# Design review: a minibinder against pyridoxal kinase

The target is pyridoxal kinase from Neoptera, possibly a single domain of it.

Target sequence: MSSNIQHRVLSIQSHVVHGHVGNKSAVFPMQVLGFEVDPINSVQFSNHTGYKQGFKGQVLNEKELAEVYSGLVDNDLHKLYTHLLTGYVGNPTFLREIANILKSLRAVNKKLVYGK

Starting binder sequence: DEEEEVEGFRIILRFFARIYKEARREGDEEMMRRILKAVAVIREEQRSEAVDEAVEEFERRVRSN

Every structure and effect described here is a computational prediction, not a measurement.

## Both binder helices and the target's helical face

Mutant 1 combines Gly8→Ile in the binder's first helix with Met31→Phe in its second, and the result is a large predicted loss. In the starting design, Gly8 grazes target Ser25, while Met31 rests against target His7 and Phe35. The mutant cannot be placed reliably on the target. Either larger side chain could crowd the interface, but their effects cannot be separated.

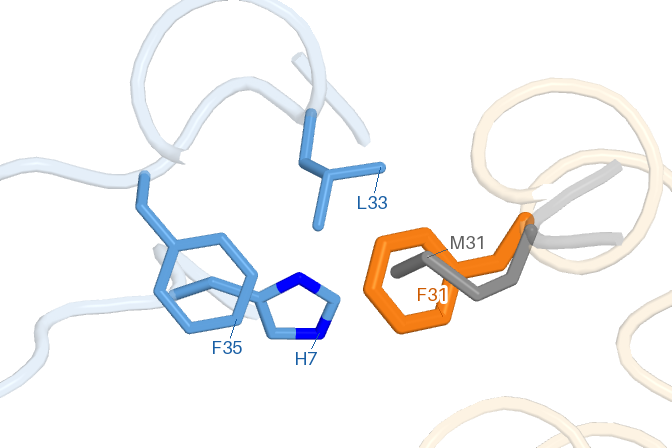
Met31→Phe beside target His7, Leu33 and Phe35, with the old side chain in gray, the new one in orange and target residues in blue. These views use one predicted model apiece and draw its polar contacts as dashes; some don't hold up in repeat predictions, and the text doesn't count them.

Mutant 2, Glu5→Tyr in the first helix with Arg34→Met in the second, underperforms the starting design in silico. Glu5 hydrogen-bonds to the backbone of target His20 and touches target Val21 and His48, whereas tyrosine only leans on His20. Met34 sits more firmly on target Leu33 than arginine does. Binder Glu4 picks up target His20 and Val21 but loses a hydrogen bond to Thr49, and binder Arg18 leaves target Val113. The disturbed polar contacts may explain the loss.

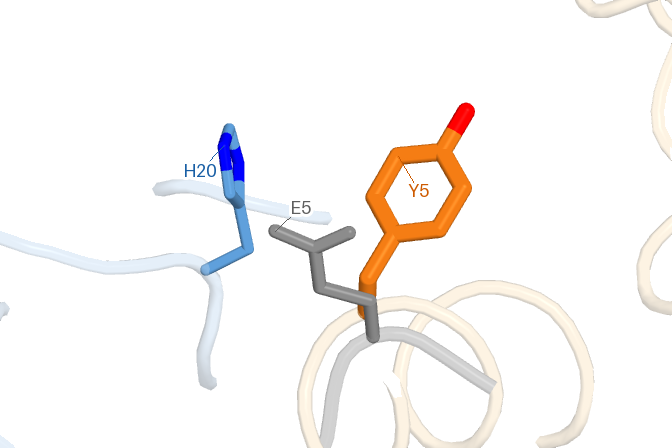
Glu5→Tyr beside target His20, with the old binder laid onto the new pose.

With Glu22→Phe in the first helix and Ala38→Trp in the second, the modelled interface of mutant 3 deteriorates sharply. Glu22 has no steady partner in the starting design, while Ala38 fits against target Val32 and Leu33. No dependable arrangement emerges for the mutant. An indole ring in the space of a methyl group is a plausible cause, though Phe22 may contribute.

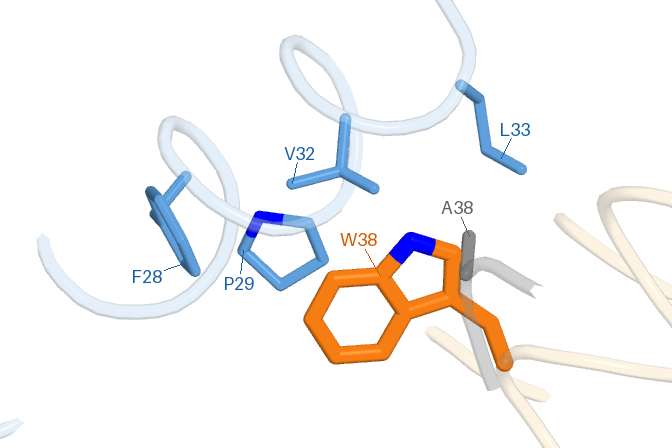
Ala38→Trp among target Phe28, Pro29, Val32 and Leu33.

Mutant 4 carries only Ile12→Met, midway along the first helix, and is computed to be unfavorable. Isoleucine covers target Ala26 and Met30, and methionine keeps Ala26 but trades Met30 for Pro29. Some contacts form elsewhere, yet binder Ala38 loses target Val32 and Leu33, and binder Glu45 loses target Phe28. The longer side chain may alter how the second helix sits.

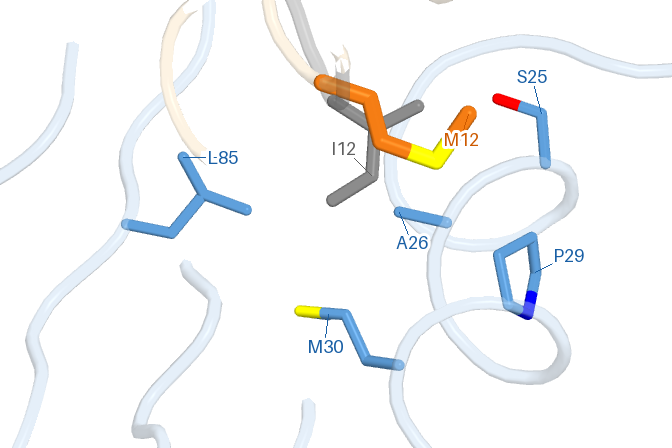
Ile12→Met near target Ala26, Pro29 and Met30.

Phe15→Tyr in the first helix and Ala38→Ile, paired in mutant 5, are expected to hurt badly. Phe15 normally nestles among target Met30, His83, Leu85 and Gly115, and the mutant has no convincing placement. Burying a hydroxyl in these largely nonpolar surroundings could be costly, as could forcing a branched side chain into binder position 38.

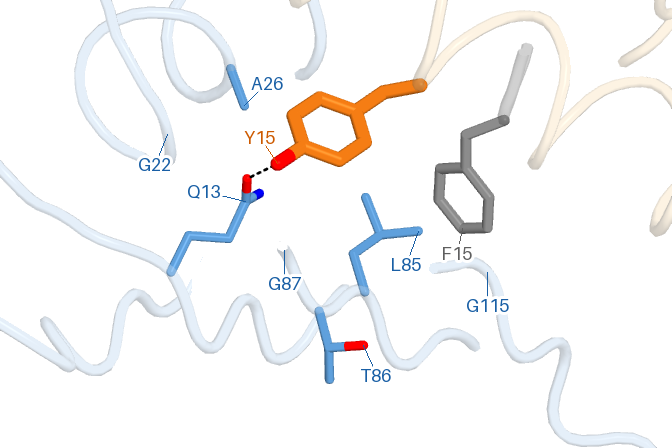
Phe15→Tyr with target Gln13, Ala26, Leu85, Gly87 and Gly115 nearby.

## The target's loops, strands and adjoining helix

Mutant 6 makes the single change Glu5→Val and gives a predicted loss against the starting design. Valine only brushes target His20, giving up the backbone hydrogen bond and the contacts with target Val21 and His48. Binder Glu4 again loses a hydrogen bond to target Thr49. Together with the tyrosine mutant, this suggests that glutamate's reach and polar tip suit these loops.

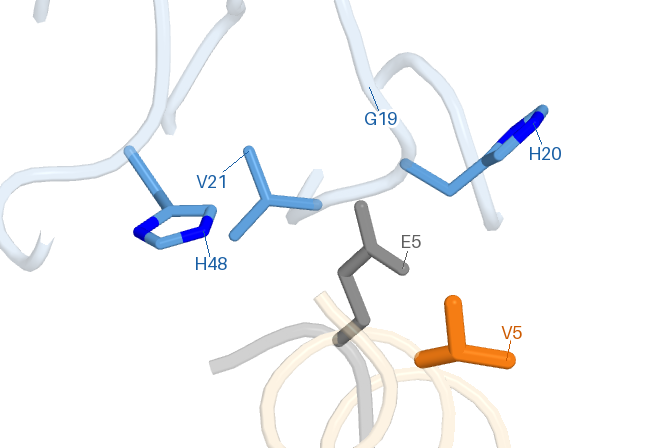
Glu5→Val beside target Gly19, His20, Val21 and His48.

Mutant 7, Ile11→Leu in the first helix and Ile42→Tyr in the second, is computed to be about neutral. Leu11 settles against target Leu85 and Lys116, where isoleucine makes only glancing contacts, and Tyr42 keeps the contact with target Pro29. Binder Phe15 gains target Val9 while binder Ile12 loses target Met30, so the shifts may cancel. Neither change is kept.

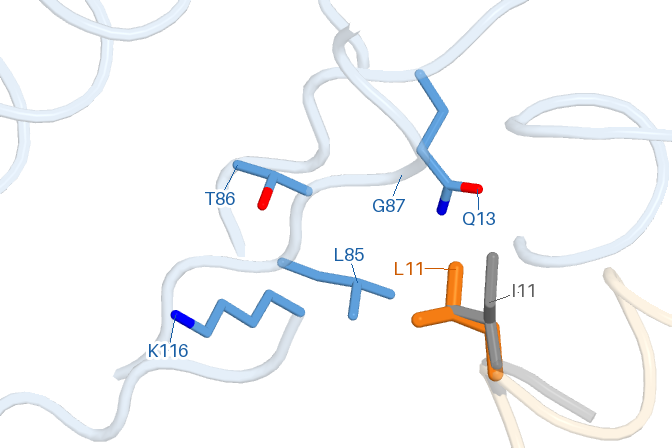
Ile11→Leu near target Gln13, Leu85, Thr86, Gly87 and Lys116.

In mutant 8, Phe16→Met in the first helix and Met31→His bring a large predicted loss. Phe16 ordinarily spans target Pro29, Met30 and Leu33, and Met31 meets target His7 and Phe35. The mutant's position is too uncertain to assign contacts. Removing a broad aromatic face and adding a more polar side chain could each weaken hydrophobic packing.

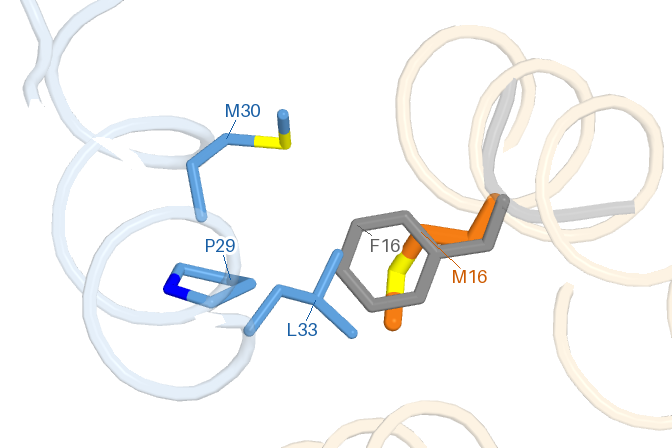
Phe16→Met against target Pro29, Met30 and Leu33.

Mutant 9 joins Ile12→Tyr to Arg34→Met and underperforms severely in silico. No trustworthy complex is predicted. Tyrosine may be too bulky for the site Ile12 occupies on target Ala26 and Met30. Met34 is compatible with a defined complex in mutant 2, which casts suspicion on the tyrosine without isolating it.

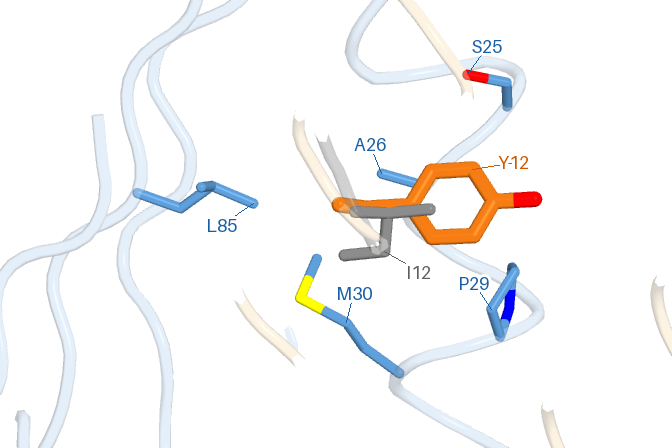
Ile12→Tyr near target Ser25, Ala26, Pro29, Met30 and Leu85.

For mutant 10, Ile19→Val in the first helix with Arg34→Val, the modelled interface deteriorates greatly. Beforehand, Ile19 touches target His83 and Arg34 skims target Leu33 and Gly34; afterward, the binder finds no clear seat. Both changes shorten a side chain, and valine is a poor helix former, so lost reach or less stable helices may be responsible.

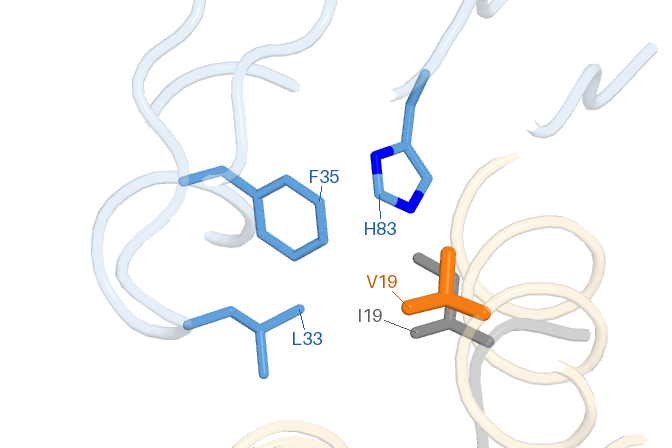
Ile19→Val beside target Leu33, Phe35 and His83.

## The start of the first helix and the His20 and His48 loops

Mutant 11, Glu4→Gln, leaves the modelled interface about as good as before. Glu4 lies against target His48 and Thr49 and hydrogen-bonds to both the backbone and side chain of Thr49. Glutamine keeps the His48 contact and the side-chain bond, suggesting that the negative charge is dispensable. The starting design remains the best design so far.

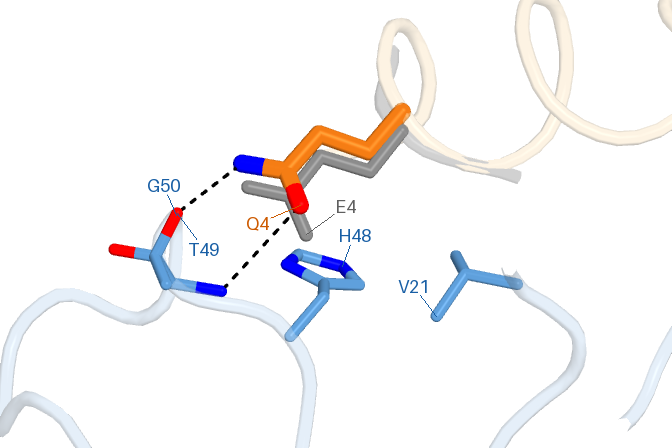
Glu4→Gln beside target Val21, His48, Thr49 and Gly50.

Gly8→Ser and Arg34→Ile, together in mutant 12, yield neither a predicted gain nor a loss. Ser8 touches target Val21 and hydrogen-bonds to the backbone of target Gly22, and Ile34 rests on target Leu33. However, binder Met31 loses target His7, and binder Ala38 loses target Val32 and Leu33. Gains on one helix may offset losses on the other, and the pair is not adopted.

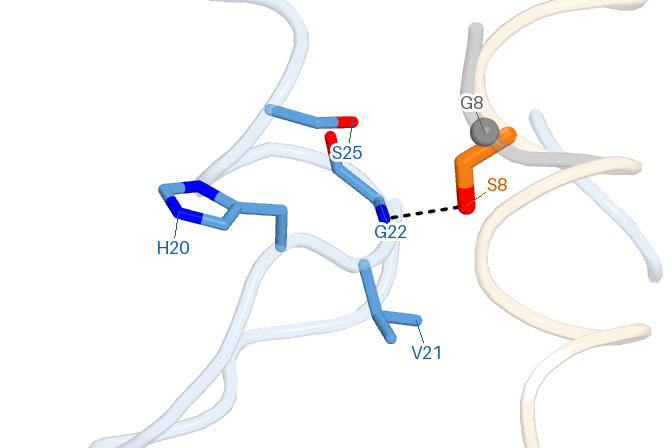
Gly8→Ser near target His20, Val21, Gly22 and Ser25.

Mutant 13 has Gly8→Ser alone and outperforms the starting design in silico. Serine makes the same contacts with target Val21 and Gly22, and the second helix now keeps its own. Binder Phe9 also gains target His20 and Ser25, and binder Phe15 gains target Val9. A small hydroxyl-bearing side chain seems well matched to this loop, and the comparison implies that Ile34 cancels its benefit in mutant 12. This becomes the best design so far.

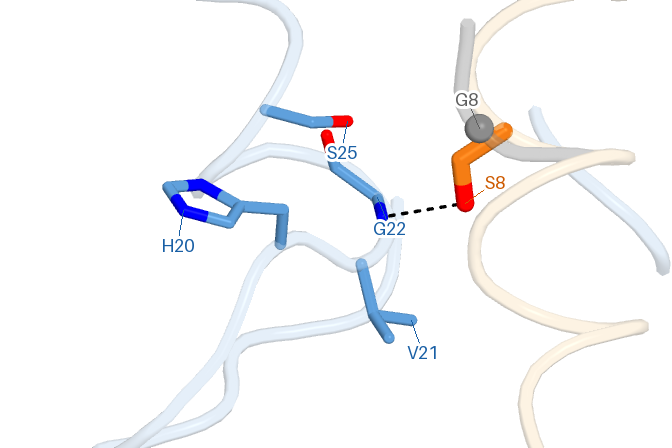
Gly8→Ser as a single change, with target His20, Val21, Gly22 and Ser25.

## The first helix over the target's central hydrophobic patch

Mutant 14 adds Arg14→Gln and Phe15→Ile to the Ser8 design and is computed to be strongly unfavorable. Arg14 hydrogen-bonds to the backbone of target Lys116, and Phe15 fills the space among target Val9, Met30, His83, Leu85 and Gly115. With both replaced, the binder cannot be positioned with confidence. Isoleucine probably fills that pocket poorly, although losing the arginine may also matter. Both changes are dropped.

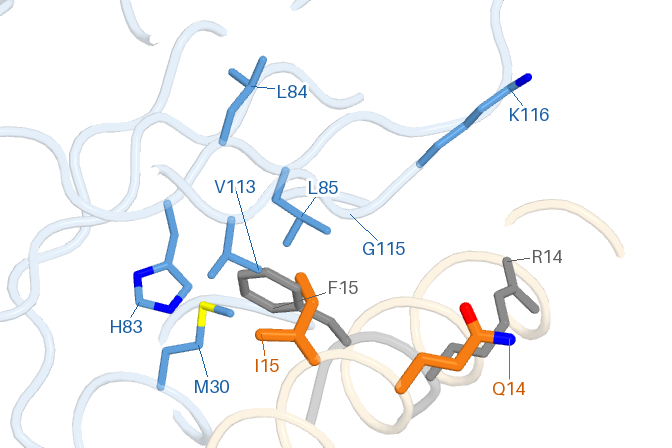
Phe15→Ile and Arg14→Gln near target Met30, His83, Leu85, Gly115 and Lys116.

Mutant 15 adds Ile12→Leu and Glu22→Arg to the Ser8 design, and the modelled interface improves. Leu12 reaches target Pro29 while holding both Ala26 and Met30, which methionine does not manage. Where Glu22 has no steady partner, Arg22 hydrogen-bonds to the backbone of target Lys111 and lies along target Val113. Better central packing, a longer interface or both may account for the gain. The two changes pass into the best design so far.

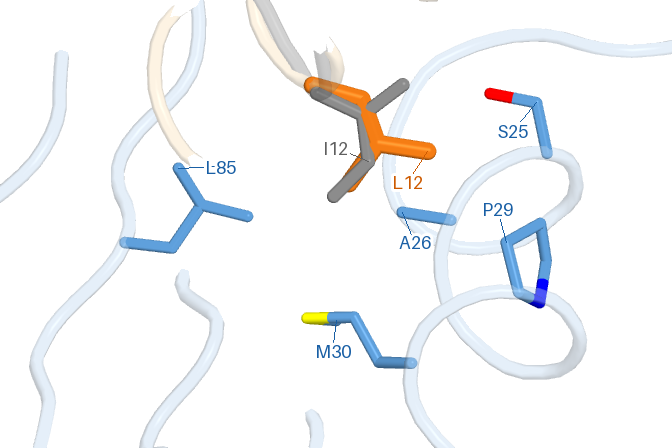
Ile12→Leu among target Ser25, Ala26, Pro29, Met30 and Leu85.

## The target's Val113 strand and the surface around Pro29

In mutant 16, Arg18→Lys in the first helix and Glu45→Met in the second are expected to help. Lys18 preserves arginine's contact with target Val113 and its hydrogen bond to the backbone of target Tyr114. Glu45 by now only grazes target Phe28, whereas Met45 lies across target His20, Ser25 and Pro29 and hydrogen-bonds to His20 through its own backbone. Binder Ile19 also gains target Phe35, and binder Ala38 gains target Pro29. The contacts point toward the flexible, nonpolar methionine, but neither change is tested alone. Both are carried forward.

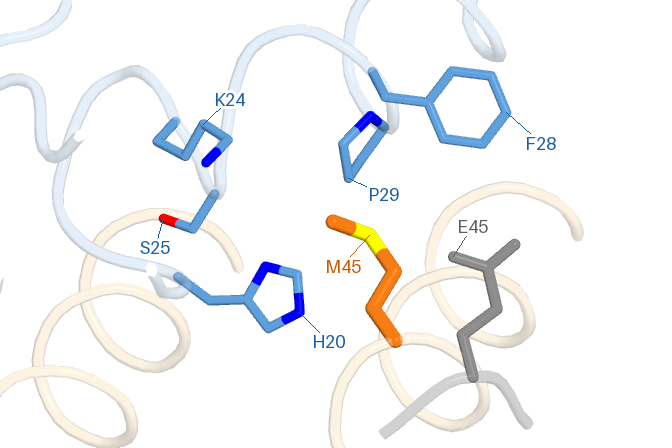
Glu45→Met beside target His20, Lys24, Ser25, Phe28 and Pro29.

Mutant 17, Ala38→Leu, gives a predicted loss against the best design so far and is not kept. Alanine touches target Pro29, Val32 and Leu33, and leucine loses Val32. On the first helix, Phe9 also loses target His20 and Ser25, and Leu12 loses target Met30. Extra bulk here may prop the binder away from the target, which would also fit the tryptophan and isoleucine mutants.

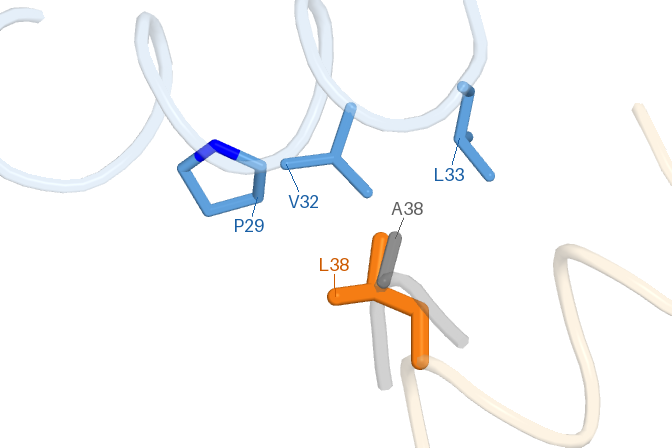
Ala38→Leu against target Pro29, Val32 and Leu33.

## The whole interface

The best design overall is mutant 16, which carries Gly8→Ser, Ile12→Leu, Arg18→Lys, Glu22→Arg and Glu45→Met. It far outperforms the starting design in silico, and its interface is predicted with confidence.

Final binder sequence: DEEEEVESFRILLRFFAKIYKRARREGDEEMMRRILKAVAVIREMQRSEAVDEAVEEFERRVRSN

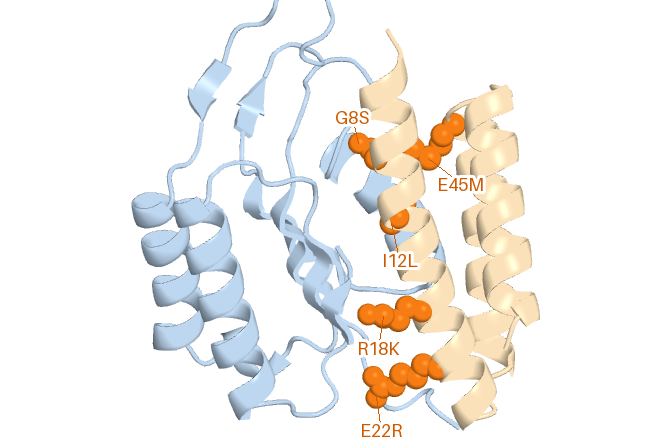
The final complex, with the target in pale blue, the binder in pale orange and the side chains that differ from the start as orange spheres.

The predictions favor a closely fitted hydrophobic center. Binder Leu12 and Phe16 together cover target Ala26, Pro29, Met30 and Leu33, while binder Phe15 sits between target Met30 and the strands. Binder Ile19 and Met31 extend this surface to target Phe35. Every mutant that replaces Phe15, Phe16, Ile19 or Met31 shows a large predicted loss, though always alongside another change.

Around that center, the predictions favor polar side chains that reach the target's backbone: glutamate at binder position 5 and a small serine at position 8. Arg22 and the nonpolar Met45 extend the interface, although, like Leu12 and Lys18, each is supported only as half of a pair. Position 4 accepts glutamate or glutamine, and Leu11 with Tyr42 is tolerated.

The changes to avoid on the binder, according to the predictions, are valine or tyrosine at position 5, methionine or tyrosine at position 12, isoleucine in place of Arg34, and probably bulk at position 8, with the two tyrosines judged only in pairs. Position 38 is best left as alanine, which appears to let the second helix lie close against the target.